The target was a DUF3368 domain-containing protein from Verrucomicrobiales. Its site comprised several helices and adjoining loops, where nonpolar side chains lay among charged ones and a stretch of backbone was open to hydrogen bonding.

Target sequence: MERPLIISNTTPLINFAEIGRMDVLEALFGSITIPPAVVDELAAKAGLFPHAAQVPSLTGISLMAPADRLLVSGFAGRVHPGEAECLALAMEHPGSLLLLDDLAARELAASNSLLFTGTLGCLVQARQQSIIPAIKPLLQELRTKSRFWISAALEDRVLRDAGEL

Starting minibinder, 81 residues: QDDDDDSDFENLEFFEIEGLTLFLFVNKKSGKYKVALELYVARVATVSKEQAKKFVELAKKLERGEIEVDELLDFFDRVKQ

Predicted starting complex, target first:
């Protein structure tokens, strides 16, 4: 039984890279696949997020281009280029897991019956697997070192579910 | 009759309730529905019209505080059987 691909968009990678915790993603997933458009987006955001450009060269990061450019084109214009390539790649690899934070991308993933989670889901899973001892400190770092934000109500639910309240 | 493409599902309703994201889609060609719930990880199921009505009923009850999210999670367990 082959392991399903873990395909990540730009935003979750920036979030973990900016808090110095790409190790959490590696421990969760082993290998993460990113399409060329995500590599381009990481490079473009290096001025705002100093650790973004290094992500493609990290251990555990693999590049894979979607083969079907018509699938990519079908998503383009509705989502960012990195998201379009991630969605297309997931369509080509049944059972893959997408890492997505943007609502438009999550809506398209849902409408296509694709599996997905986001930055917060990764933290919850890492806590559940004892990869991290607590979620709260990482949420605090995300708020200050990246542009990640969640409502107080969502933060309260996450922490309560994890037994950290 | 074999036009039941995932790309033919259109967003019909969207709910956001205390960090939960809920979607309802319809494929007007096939008459099938998709329901999705995201709480940290997404759950998606293709369902009948009657199951979609039940999903909407549960979503509205949750929005009003009449039930807990567990009932929506149980819904997904039942429809995936």
């Amino acid at each position: 039984m082959e392991r399903p691909l873990i395909i990540s968009n730009t935003t979750p990678l920036i979030n973990f890279a900016e808090i110095g915790r790409m190790d959490v993603l590696e421990a969760l997933f082993g290998s993460i696949t990113i399409p060329p458009a995500v590599v381009d987006e990481l490079a473009a955001k290096a001025g705002l997020f100093p650790h973004a450009a290094q992500v493609p060269s990290l251990t555990g990061i693999s590049l894979m281009a979607p083969a079907d450019r018509l699938l990519v084109s079908g998503f383009a214009g509705r989502v960012h280029p990195g998201e379009a390539e991630c969605l297309a790649l997931a369509m080509e690899h049944p059972g893959s897991l997408l890492l997505l934070d943007d609502l438009a991308a999550r809506e398209l993933a849902a409408s296509n019956s694709l599996l997905f989670t986001g930055t917060l889901g990764c933290l919850v899973q890492a806590r559940q697997q004892s990869i991290i001892p607590a979620i709260k400190p990482l949420l605090q770092e995300l708020r200050t070192k990246s542009r990640f934000w969640i409502s107080a109500a969502l933060e309260d639910r996450v922490l309560r579910d994890a037994g950290e309240l | 009759q074999d036009d039941d493409d995932d790309s033919d599902f259109e967003n019909l309703e969207f709910f956001e309730i205390e960090g939960l994201t809920l979607f309802l889609f319809v494929n007007k060609k096939s008459g099938k529905y998709k329901v999705a719930l995201e709480l940290y990880v997404a759950r998606v199921a293709t369902v009948s019209k009657e199951q979609a009505k039940k999903f909407v009923e549960l979503a509205k009850k949750l929005e009003r505080g009449e039930i807990e999210v567990d009932e929506l999670l149980d819904f997904f367990d039942r429809v995936k059987q």

All structures and binding outcomes described here were predicted by computation, not measured.

At the start, the binder's strands laid Phe14, Phe23, Phe25 and Val44 against the target's Leu103, Glu107, Ala110, Ser111 and Ser113. A binder loop carrying Tyr40 and Ala42 made backbone hydrogen bonds with target Thr117 and Phe116. Each step mutated the best design so far and was judged against it.

The first step combined Glu38Lys, Tyr40Met and Val41Pro, and predicted affinity fell steeply. Glu38, on the binder's third strand, had formed a salt bridge with target Arg106, while Tyr40 had rested on target Val124 and Val158 and hydrogen-bonded to Asp161. The variant could not be placed reliably, leaving its contacts unknown. Charge repulsion, loss of the aromatic ring and a proline-constrained loop were all plausible causes. The starting design was retained.

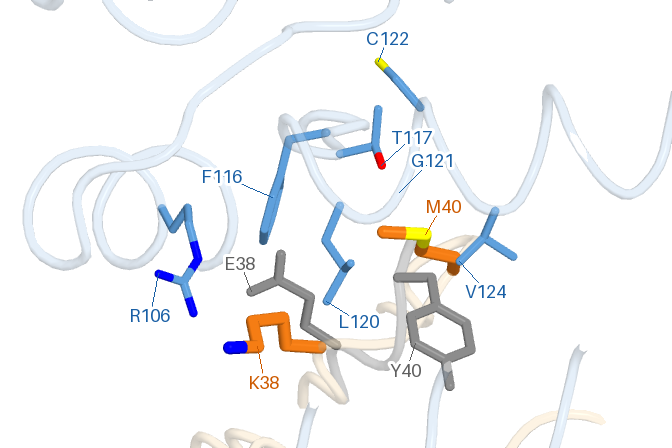
Tyr40Met and Glu38Lys laid onto the earlier pose, with old side chains in gray, new ones in orange and target residues, including Arg106, Phe116 and Val124, in blue. Here and below, any dashes link polar atoms that lie close in one sampled model; only those that persist from model to model count as bonds in the text.

With Phe23Trp, on the second strand, the design was expected to be a much stronger binder. Phenylalanine had covered target Leu103, Glu107 and Ala110. Tryptophan kept those contacts, extended to Arg106 and Phe116, and hydrogen-bonded to Glu107. The larger indole probably filled this surface more completely, since it can lie against both an aromatic ring and the long side chain of arginine. This variant became the best design so far.

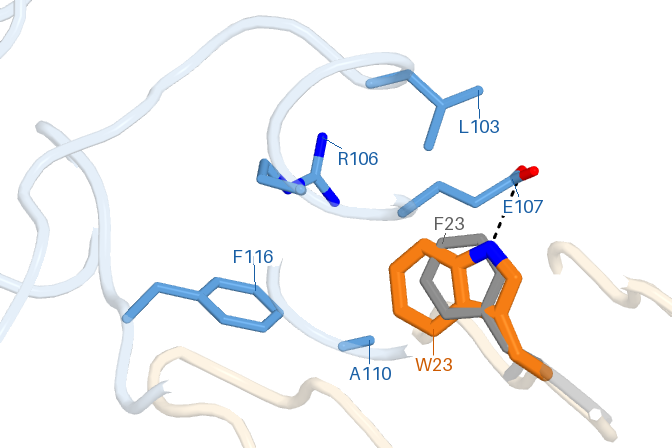
Phe23Trp with target Leu103, Arg106, Glu107, Ala110 and Phe116.

Val44Ala, on the fourth strand, made the modelled interaction weaker. Valine had touched target Ala110 and Ser113, whereas alanine reached only Ser113, and the hydrogen bond from binder Trp23 to target Glu107 also disappeared. The shorter side chain may have loosened the fit against the helix in this version of the design. Valine stayed.

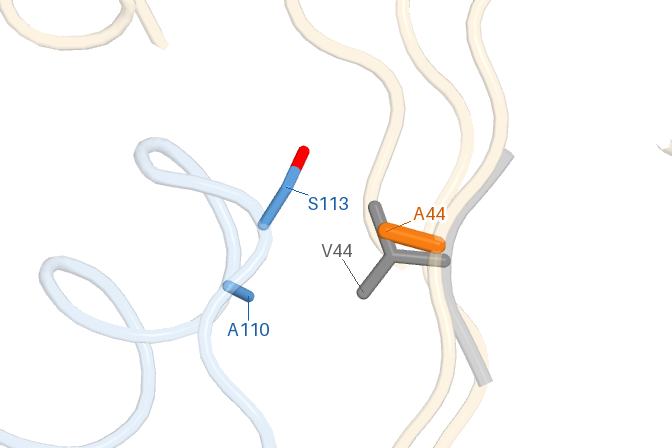
Val44Ala beside target Ala110 and Ser113.

Asn11Gln, Leu20Phe and Ala42Asn together were predicted to be severely damaging. Gln11 retained little of the contact with target Glu107, and binder position 20 only grazed target Arg157 before and after. Asn42 kept the backbone bond to target Phe116, adding contact with Leu115 and hydrogen bonds to the backbone of Leu114 and Phe116. Elsewhere, however, binder Thr21 and Trp23 lost their hydrogen bonds to the target, and Val44 parted from target Ala110. The local gains may have come at the expense of the wider fit, and the set was discarded.

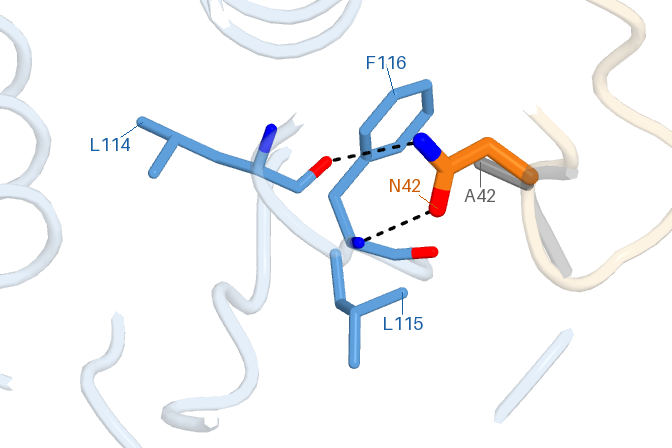
Ala42Asn with target Leu114, Leu115 and Phe116.

A variant carrying Phe14Asn, Gly19Ser and Leu39Phe scored far below the best design so far and was dropped. Phe14, on the first strand, had lain against target Leu103, while the loop residues Gly19 and Leu39 had only brushed target Leu154 and Arg157, respectively. No dependable arrangement of the complex emerged. Taking a nonpolar partner from Leu103 could have been responsible, but so could a change in either loop's shape.

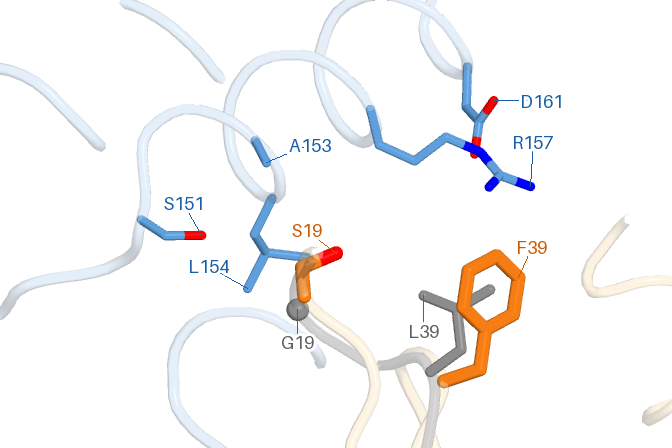
Leu39Phe and Gly19Ser near target Ser151, Leu154, Arg157 and Asp161.

Asp6Ile, Tyr40Phe and Ala42Val came next, and predicted affinity fell. Binder position 6 shifted from target Asn112 to target Leu71, Gly74 and Phe75. Phe40 preserved the backbone bond and the nonpolar contacts with target Leu120, Val124 and Val158 but, lacking a hydroxyl, lost the hydrogen bond to Asp161. Val42 added contact with target Leu115, and binder Val44 again left target Ala110. The missing hydroxyl and the extra bulk at position 42 were both reasonable suspects, though neither was tested alone. None of the three mutations was kept.

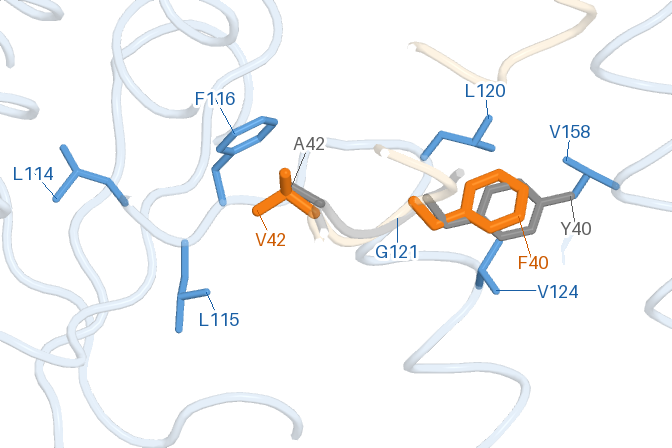
Tyr40Phe and Ala42Val with target Leu115, Phe116, Leu120, Val124 and Val158.

Asn11Leu, Glu38Met and Ala42Gly followed, and predicted affinity rose. Met38 gave up the salt bridge to target Arg106 and instead lay against Arg106, Phe116 and Thr117, a setting that plausibly suited a flexible, nonpolar chain. Gly42 lost alanine's packing on target Phe116 but held the backbone hydrogen bond, while Leu11 scarcely reached target Glu107. Binder Tyr40 gained a hydrogen bond to the backbone of target Val158, perhaps because the loop settled differently.

The gain could not be assigned to any one mutation. It came despite the loss of the hydrogen bonds from binder Thr21 to target Arg106 and from Trp23 to target Glu107, which suggested that the tryptophan's value lay mainly in its packing. All three mutations joined Trp23 in the best design so far.

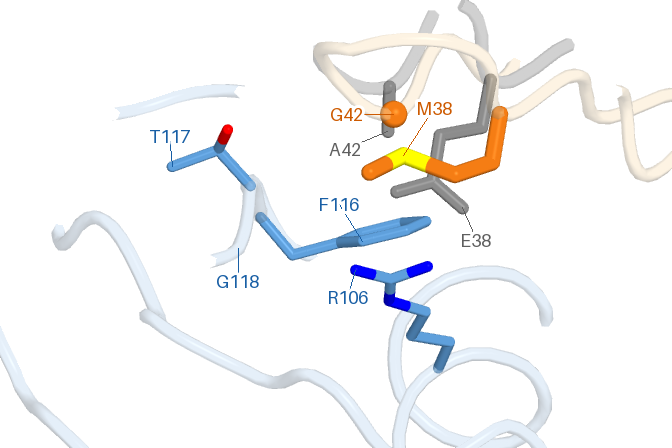
Glu38Met and Ala42Gly with target Arg106, Phe116, Thr117 and Gly118.

Ser7Met, in the binder's N-terminal loop, was predicted to be tolerated, with no clear change. Serine had made glancing contact with target Asn112, and methionine settled on target Gly74 and Phe75. A new contact from a probably mobile segment seemed to be worth little, and it was not adopted.

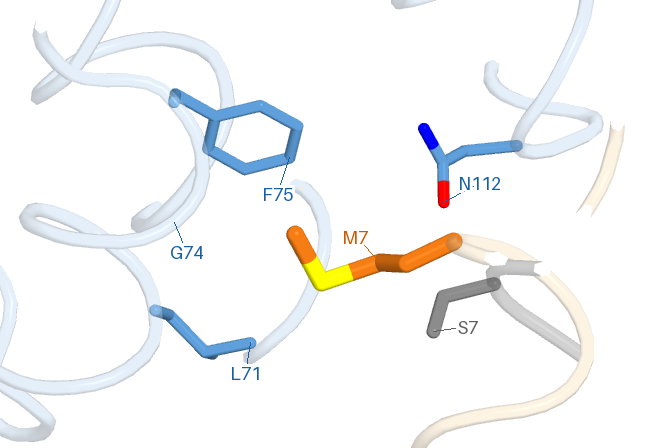
Ser7Met with target Leu71, Gly74, Phe75 and Asn112.

After Lys34Leu, Leu39Tyr and Tyr40Gln, the design was expected to be a far weaker binder. Lys34, on the third strand, had hydrogen-bonded to target Ser113 and the backbone of Ser111, Leu39 had leaned on target Arg157, and Tyr40 had combined nonpolar contacts with hydrogen bonds. The variant's position on the target was uncertain. Leucine cannot donate lysine's side-chain hydrogen bonds, nor can glutamine supply an aromatic face, so either loss might have contributed. The variant was set aside.

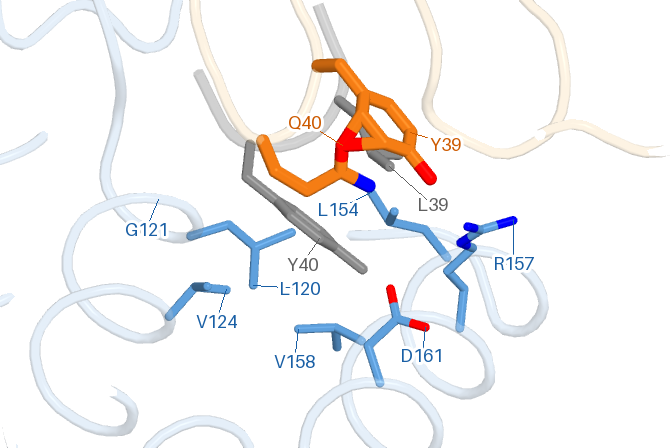
Tyr40Gln and Leu39Tyr laid onto the earlier pose, with target Leu120, Val124, Arg157, Val158 and Asp161.

Leu39Pro, Val41Phe and Val69Ala made the modelled interaction much weaker and were not retained. Leu39 and Val69, the latter on the binder's second helix, had both contacted target Arg157, while Val41 had skimmed target Phe116 and Thr117. With no trustworthy model of the new complex, the cause remained open. Proline and a bulky ring on either side of Tyr40 may have distorted its loop, or Arg157 may have lost its nonpolar cover.

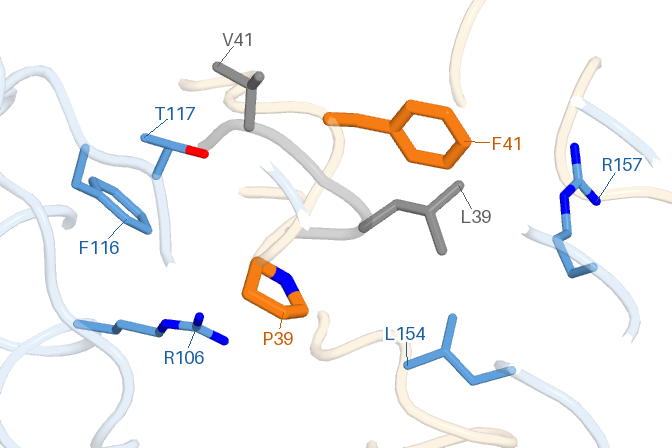
Leu39Pro and Val41Phe laid onto the earlier pose, with target Arg106, Phe116, Thr117 and Arg157.

The combination of Asp3Arg, Val44Ala and Leu73Met scored about level with the best design so far and did not replace it. Binder positions 3 and 73 had no consistent target contact before or after. Ala44 again lost target Ala110 and kept Ser113, yet the earlier penalty did not recur. The intervening changes or the accompanying mutations may have offset it, so the preference for valine appeared to depend on context.

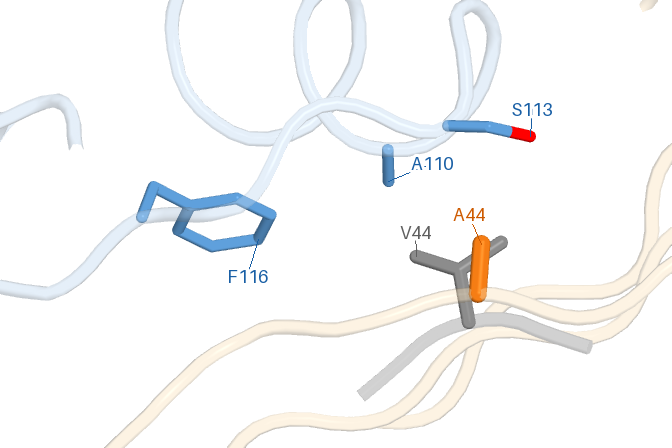
Val44Ala with target Ala110, Ser113 and Phe116.

When Ser7Met accompanied Val44Ala and Leu73Met, predicted affinity was again essentially unchanged. Met7 touched target Phe75, and although Ala44 withdrew from target Ala110, binder Ala36 now met that residue. Other contacts lapsed, including that of binder Trp23 with target Leu103. Gains and losses may have balanced, and nothing was carried forward.

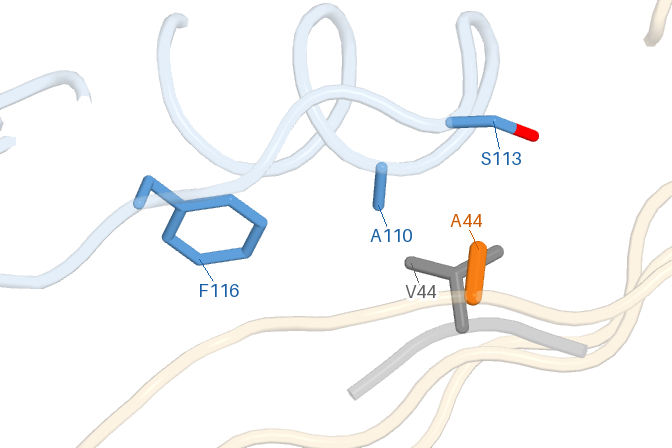
Val44Ala alongside target Ala110, Ser113 and Phe116.

Asp6Asn, Ser7Met and Asp70Glu were together predicted to be neutral and were not kept. Neither aspartate had engaged the target steadily in the best design so far. Asn6 now met target Asn112, Met7 met target Phe75, and Glu70, on the second helix, formed a salt bridge with target Arg157. The added contacts did not explain the flat result.

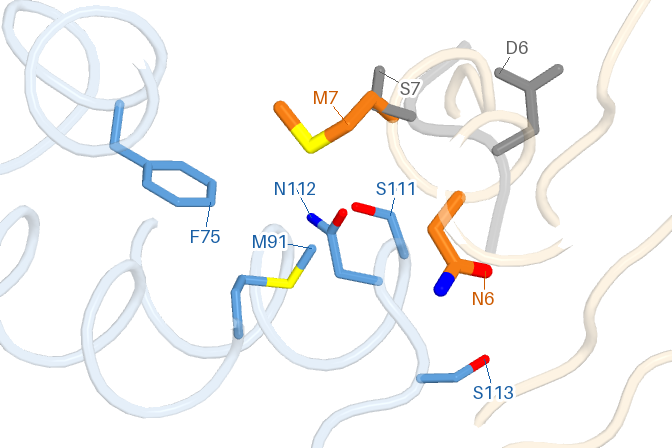
Asp6Asn and Ser7Met with target Phe75, Ser111, Asn112 and Ser113.

Asp6Asn alone left the modelled interaction about as strong as before. The asparagine rested against target Asn112 and hydrogen-bonded to its backbone. Such a bond may merely have replaced one to water, or been offset by the cost of ordering the loop. Asp6 remained.

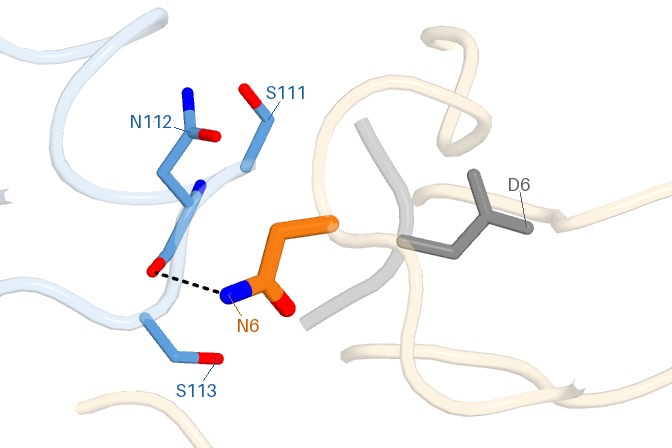
Asp6Asn beside target Ser111, Asn112 and Ser113.

On its own, Asp70Glu also scored about the same as the best design so far. Glutamate, longer by a methylene group, reached target Arg157 and formed the salt bridge that aspartate had not. Surface ion pairs often recover little more than the cost of shedding water, which may have applied here. The mutation was left out.

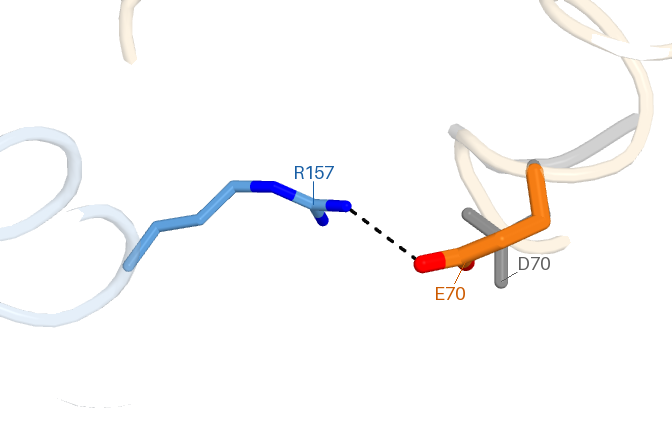
Asp70Glu with target Arg157.

With Gly19Tyr, Phe25Met and Tyr40Phe, predicted affinity fell sharply. Gly19 had lain at the fringe of target Ser151 and Leu154, and Phe25, on the second strand, had covered target Glu107, Ala110 and Ser111. The variant had no well-defined placement. Crowding at position 19, loss of the flat ring at 25 and removal of the hydroxyl that Tyr40 offered to target Asp161 could each have contributed. The set was rejected.

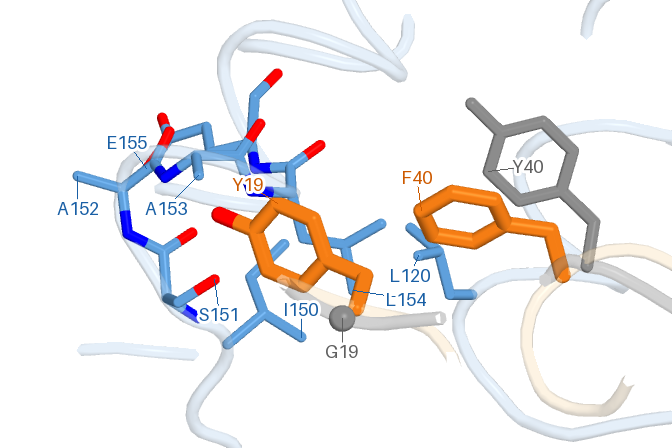
Tyr40Phe and Gly19Tyr laid onto the earlier pose, with target Leu120, Ser151, Ala153 and Leu154.

Phe9Leu, in the loop before the first strand, was predicted to be highly damaging. Its own contacts did not account for this, since phenylalanine had hardly touched target Ser111 and leucine made fuller contact. The losses lay elsewhere: binder Trp23 left target Leu103, Tyr40 lost its bond to the backbone of target Val158, and Val69 left target Arg157. Phe9 may therefore have supported the binder's own shape, and it was retained.

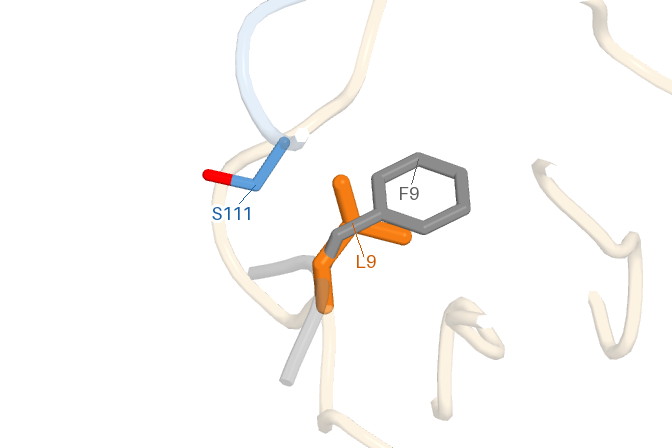
Phe9Leu beside target Ser111.

The best design overall came from the seventh step and carried Asn11Leu, Phe23Trp, Glu38Met and Ala42Gly. It was expected to be a far stronger binder than the starting design, and its interface was modelled with confidence.

Final sequence: QDDDDDSDFELLEFFEIEGLTLWLFVNKKSGKYKVALMLYVGRVATVSKEQAKKFVELAKKLERGEIEVDELLDFFDRVKQ

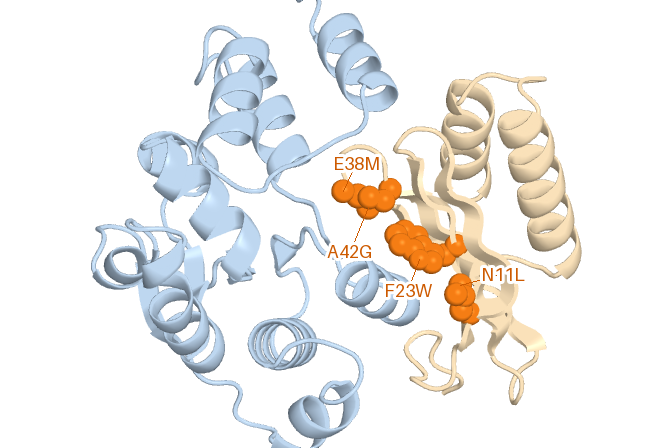
The whole final complex, with the target in pale blue, the binder in pale orange and side chains that differ from the start as orange spheres.

Taken together, the predictions favored an aromatic sheet face against the target helix running through Leu103 to Ser111. Tryptophan at binder position 23 was the only gain traced to a single mutation, and it sat alongside Phe14 and Phe25, with Lys34 bonding to target Ser111 and Ser113. They also favored a loop paired through its backbone with target Phe116 and Thr117, presenting a tyrosine at position 40 whose ring met target Leu120, Val124 and Val158 and whose hydroxyl could reach Asp161. Methionine at binder position 38 and glycine at 42 were favored as a set with Leu11. Nonpolar Leu39 and Val69 covered target Arg157, and valine was the safer choice at binder position 44.

The predictions argued against exchanging binder Phe9 for leucine, despite its slight contact with the target. Every variant that replaced Tyr40, Leu39, Val41 or Gly19, or enlarged residue 42, also scored lower, although these changes were only seen in combination. Added contacts from binder positions 6, 7 and 70 brought no predicted benefit, suggesting that close fit at the center of this site counted for more than new contacts at its rim.